# Substitutions in a minibinder against the putative monooxygenase YcnE

The surface this binder covered on YcnE, a putative monooxygenase from Alphaproteobacteria, was part helix and part strand. It offered aromatic and aliphatic side chains, several polar and charged groups, and backbone available for hydrogen bonding. Structures and outcomes alike were computed, and no assay stood behind any of them.

Target: MLIVTGTVEVSVEGVEKAAKAAQEMVAETVKEPGCLIYEFSQILGHANRFRVYEEWQDQAALEAHFSAPHMAAFQAVLGEVGVTSSDIYRVAGGEKQPLR

Starting binder, 94 residues: SEEEELENKLAEEMIEILNEFIEEFDEDLVDEQIENLLRKLKKYKPKSKLAEKFYNFAENMIDLFYAYSEDPAAGAKDDIRKIIKIIKKKVKSR

The binder presented mainly its third helix, from Lys53 to Tyr68, with the following loop and the fourth helix alongside. Each mutant was made from, and ranked against, the best design so far, the incumbent.

## 1. N56F

The N56F mutant was predicted to bind far worse. Asn56, in helix 3, had rested against target Val83 and Thr84 and hydrogen-bonded to their backbone. A phenyl ring cannot make those bonds, which may be why the mutant had no reliable placement.

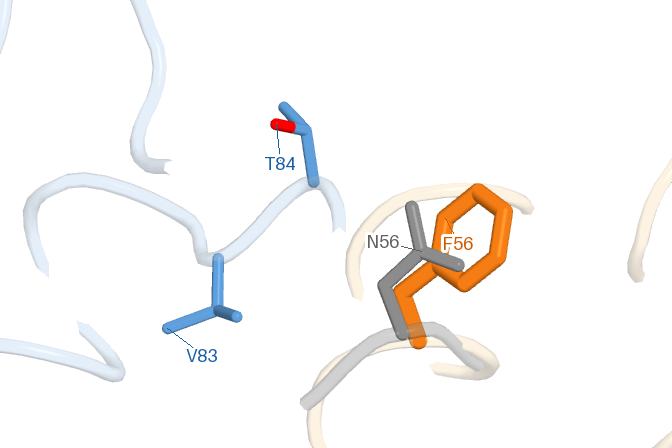
N56F beside target Val83 and Thr84, with the old side chain gray, the new one orange and target residues blue. Only one of the repeated predictions is pictured each time, with dashes for its possible hydrogen bonds; a bond that most other predictions lack is treated as absent in the text.

## 2. Y66Q

With Y66Q, predicted affinity fell below the incumbent's. Tyr66, in helix 3, had only grazed target Arg90, yet the mutant could not be docked with confidence. So marginal a contact did not explain the loss.

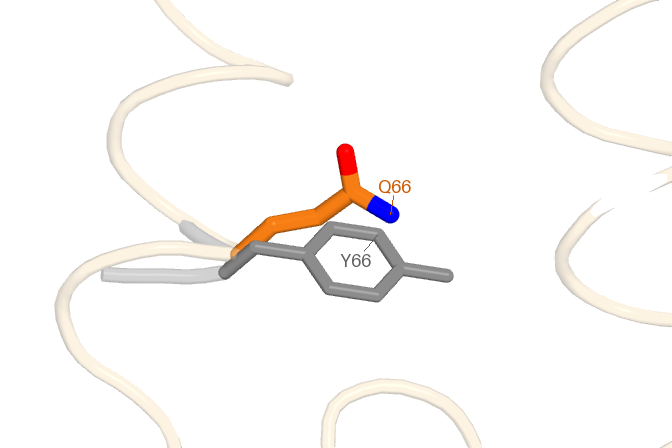
Y66Q, with no target residue near enough to draw.

## 3. A67G

When A67G was modeled, the complex was greatly destabilized. The backbone of binder Ala67 had hydrogen-bonded to target Arg90, and the mutant's position was uncertain. Glycine retains those backbone atoms, so I suspect its flexibility loosened the end of helix 3.

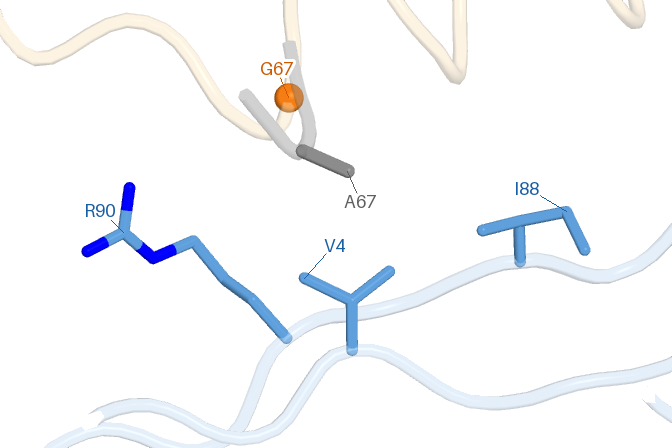
A67G laid onto the incumbent's pose, near target Val4, Ile88 and Arg90.

## 4. A67D

Incorporating A67D sharply reduced predicted affinity. No convincing complex emerged, although target Arg90 might have offered a salt bridge. Aspartate favors helices less than alanine does, and its charge probably sat badly near target Val4 and Ile88.

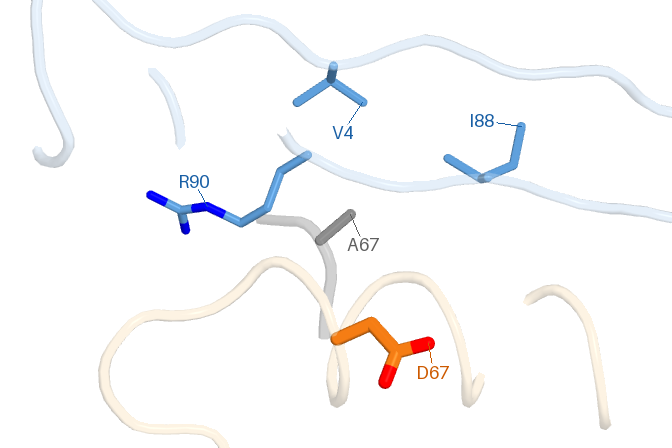
A67D superposed on the incumbent's pose, with target Val4, Ile88 and Arg90.

## 5. F65Y

The F65Y mutant was predicted to bind about equally, and was not kept. Either ring at this helix 3 position lay against target Phe66, and the added hydroxyl apparently contributed little.

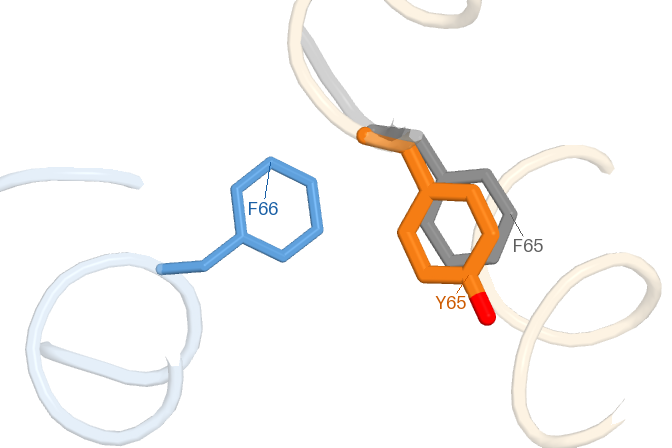
F65Y next to target Phe66.

## 6. E70M

With E70M, computed affinity was essentially neither raised nor lowered. Glu70, in the binder's loop, had touched target Gln59 and sat near the like charge of target Glu63. Methionine kept the first contact, removed the charge and made a backbone hydrogen bond to Glu63. Any repulsion had presumably been mild, and Glu70 stayed.

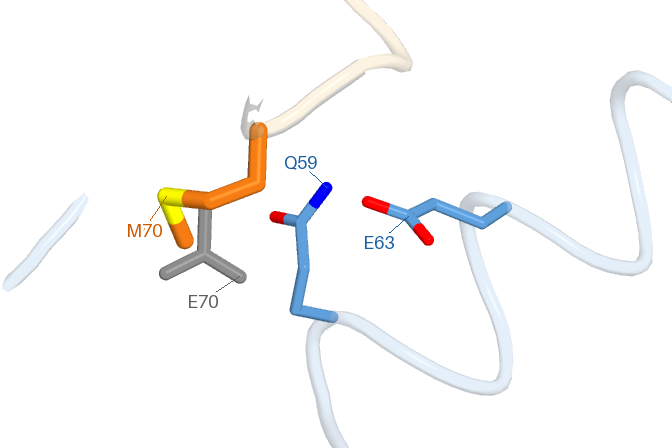
E70M with target Gln59 and Glu63.

## 7. K82R

When K82R was modeled, the complex was about as stable as before. Lys82, in helix 4, had just brushed target Phe66 and Gln75, whereas arginine hydrogen-bonded to Gln75. Such a bond may gain little over bonding to water. The incumbent stood.

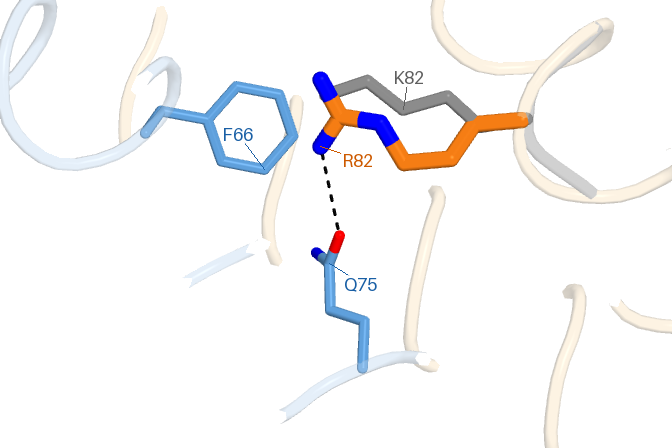
K82R with target Phe66 and Gln75.

## 8. L64Q and D79L

Incorporating L64Q and D79L left predicted affinity about the same, and neither was retained. In helix 3, Leu64's packing against target Ile88 gave way to glancing contacts with target Phe66, Met71, Gln75 and Leu78. In helix 4, Leu79 settled on target Phe66, which aspartate had scarcely reached, and binder Lys82 gained a hydrogen bond to target Gln75. A loss and a gain may have cancelled, but neither substitution was tried alone.

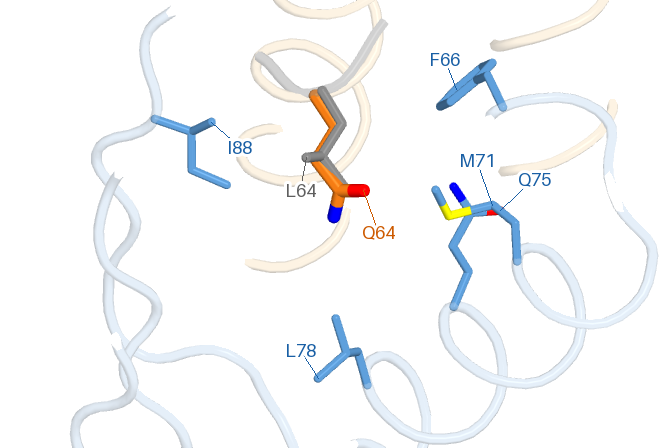
L64Q among target Phe66, Met71, Gln75, Leu78 and Ile88.

## 9. Y68K

The Y68K mutant was predicted to bind far worse. Tyr68, at the end of helix 3, had nestled among target Val4, Glu54, Leu62, His65, Phe66 and Met71, hydrogen-bonding to Glu54 and, through its backbone, to target Gln59. Lysine yielded no trustworthy pose. Although its charge complements Glu54, a flexible chain probably could not replace the ring in this largely nonpolar pocket.

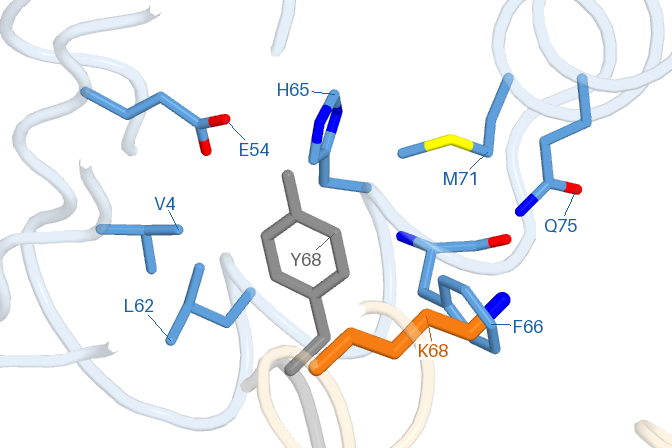
Y68K laid onto the incumbent's pose, among target Val4, Glu54, Leu62, His65, Phe66, Met71 and Gln75.

## 10. S69E and K82F

With S69E and K82F, predicted affinity rose, and this mutant replaced the start as incumbent. In the binder's loop, Ser69 had hardly reached target Gln59 and Arg90, while Glu69 leaned on target Phe66. In helix 4, Phe82 exchanged lysine's faint contacts for packing against target Ala72 and Gln75.

Binder Met61 and Leu64 also gained target Phe66, and binder Asn60 hydrogen-bonded to target Gln75. Binder Asn56, Phe57 and Ile86 lost packing against target Thr84, Leu78 and Gln75, respectively. Fuller burial of the target's helical face plausibly helped, though neither substitution could be credited alone.

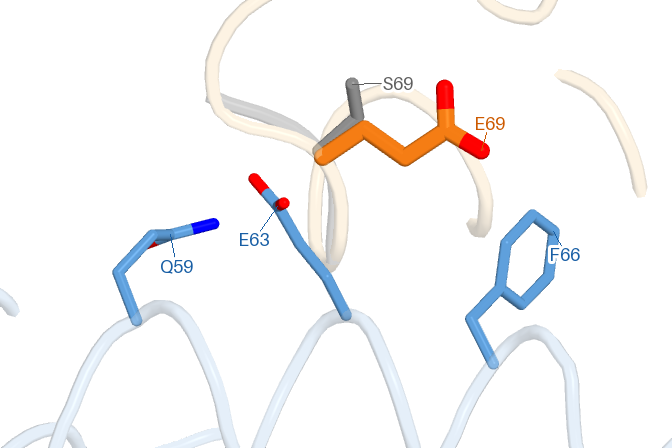
S69E with target Gln59, Glu63 and Phe66.

## 11. Y68V and K90Y

When Y68V and K90Y were modeled, the complex was strongly destabilized. Binder Val68 made backbone hydrogen bonds to target Gln59 and Arg90, but of the tyrosine's pocket it touched only Phe66. Lys90, in helix 4, had hydrogen-bonded to the backbone of target Glu80, and Tyr90 found no lasting partner. The binder shifted, losing its hydrogen bonds from Asn56 to target Val83 and from Asn60 to target Gln75. Either substitution, or both, could have been responsible.

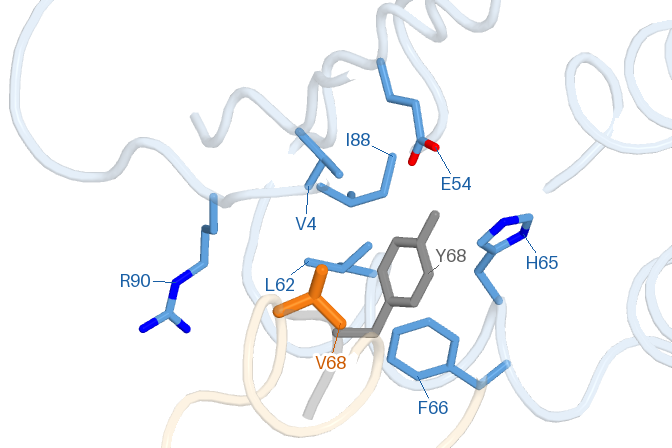
Y68V with target Val4, Glu54, Leu62, His65, Phe66, Ile88 and Arg90.

## 12. L64H

Incorporating L64H greatly reduced expected affinity. In the incumbent, binder Leu64 had contacted target Phe66, Gln75 and Ile88, and histidine kept only Ile88. Binder Met61 also left target Phe66, and binder Ala67 lost its bond to target Arg90. A rigid, polar ring probably fitted this greasy patch poorly. The more flexible glutamine had been tolerated, though alongside D79L and in an earlier background.

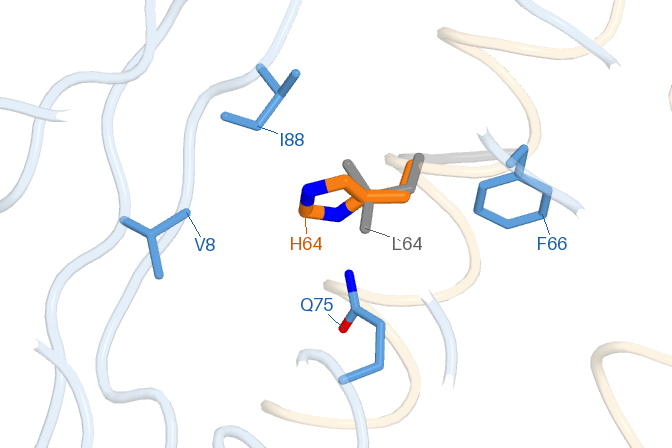
L64H with target Val8, Phe66, Gln75 and Ile88.

## 13. E69M

The E69M mutant was predicted to bind far better and became the incumbent. Binder Met69 kept glutamate's contact with target Phe66 and added target Glu63, although binder Leu64 slipped off Phe66. A neutral, pliable side chain likely suited both the aromatic ring and the acidic neighbor better than a carboxylate had.

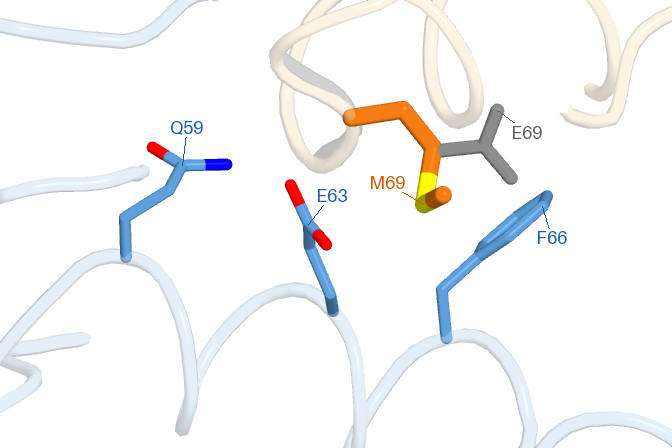
E69M with target Gln59, Glu63 and Phe66.

## 14. A67Y

With A67Y, computed affinity dropped steeply. Binder Tyr67 lost alanine's backbone bond to target Arg90 and made no persistent contact, while binder Tyr68 stopped packing against target Glu54. Together with glycine and aspartate, this suggested a need for a small, helix-favoring residue.

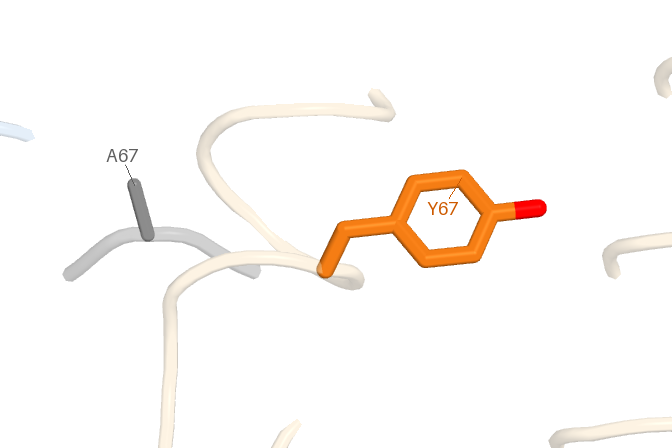
A67Y with the incumbent laid onto the new pose, and no target residue close enough to draw.

## 15. F65L

When F65L was modeled, the complex was stabilized, and leucine was carried forward. Binder Leu65 still met target Phe66. Its neighbor Leu64 gained packing against target Phe66 and Gln75, while binder Met61 lost Phe66. Since tyrosine had changed little, the smaller side chain may have let helix 3 seat more snugly.

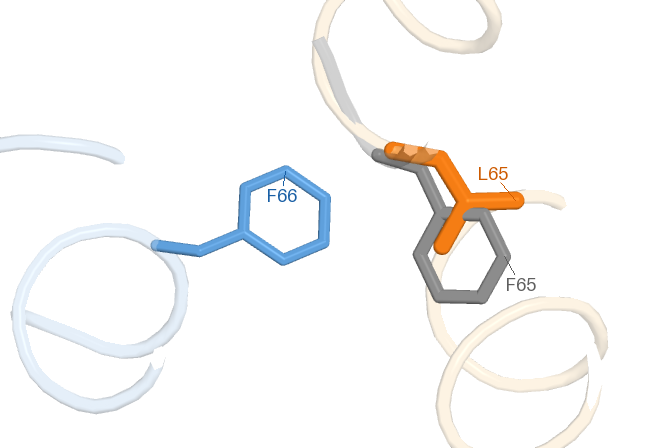
F65L beside target Phe66.

## 16. K90I

Incorporating K90I cut predicted affinity severely. The mutant lacked a dependable placement, and isoleucine could not reproduce the bond from binder Lys90 to the backbone of target Glu80. As with the earlier tyrosine, losing a long, charged donor may have released this end of helix 4.

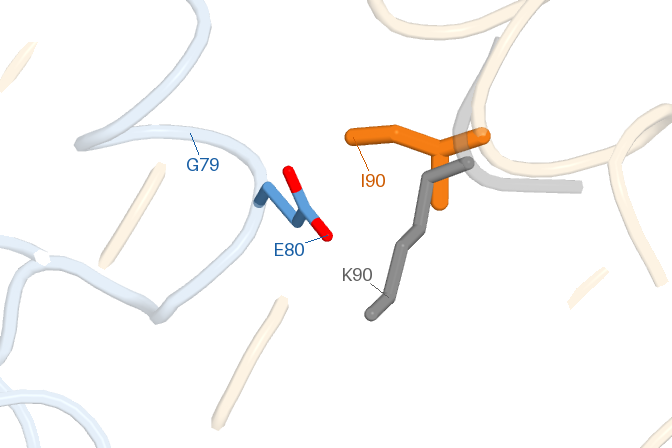
K90I laid onto the incumbent's pose, near target Gly79 and Glu80.

## 17. K53Y

The K53Y mutant was predicted to bind better and was kept. Both side chains, in helix 3, lay against target Gly82, so the contacts alone did not explain the gain. A flat ring may cover the exposed backbone at a glycine more effectively.

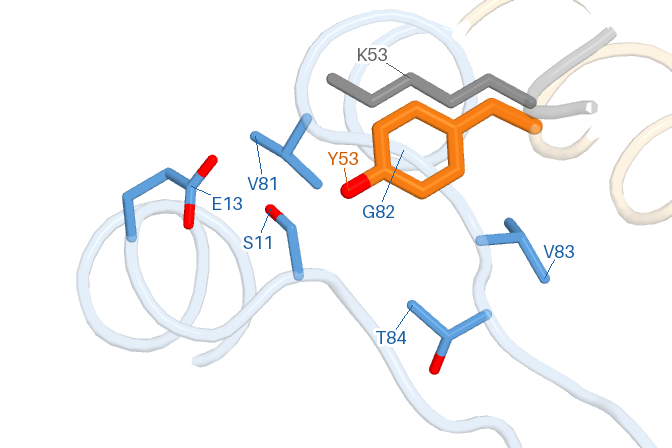
K53Y with target Ser11, Glu13, Val81, Gly82, Val83 and Thr84.

## The best design and what the target wants

The best design carried K53Y, F65L, S69M (by way of glutamate) and K82F. It ranked far above the start, with a confidently predicted interface.

Final binder: SEEEELENKLAEEMIEILNEFIEEFDEDLVDEQIENLLRKLKKYKPKSKLAEYFYNFAENMIDLLYAYMEDPAAGAKDDIRFIIKIIKKKVKSR

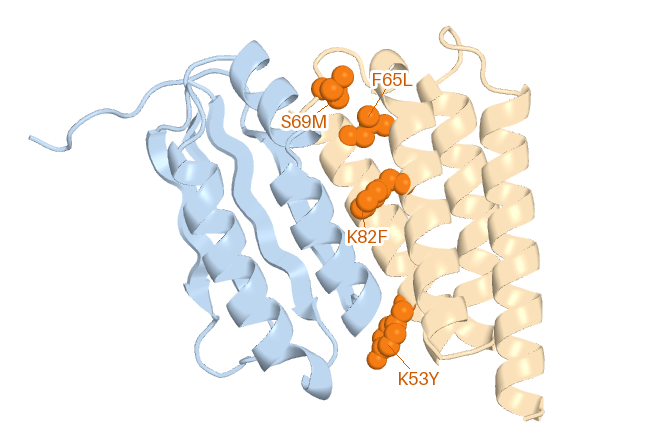
The final complex, with the target pale blue, the binder pale orange and side chains that differ from the start as orange spheres.

The predictions favored a binder anchored by Tyr68 in the pocket beside target Glu54, with Asn56 and Lys90 hydrogen-bonding to target backbone. Around target Phe66 they favored nonpolar side chains, namely binder Leu64, Leu65 and Met69, with a small alanine at binder position 67. Tyrosine suited binder position 53, over target Gly82. Binder Phe82 covered target Ala72 and Gln75, although its contribution was never isolated.

The predictions argued against replacing the anchors or binder Tyr66, and against histidine at binder position 64 or glycine, aspartate or tyrosine at 67. Adding a hydrogen bond at binder position 70 or 82 did not by itself improve modeled binding.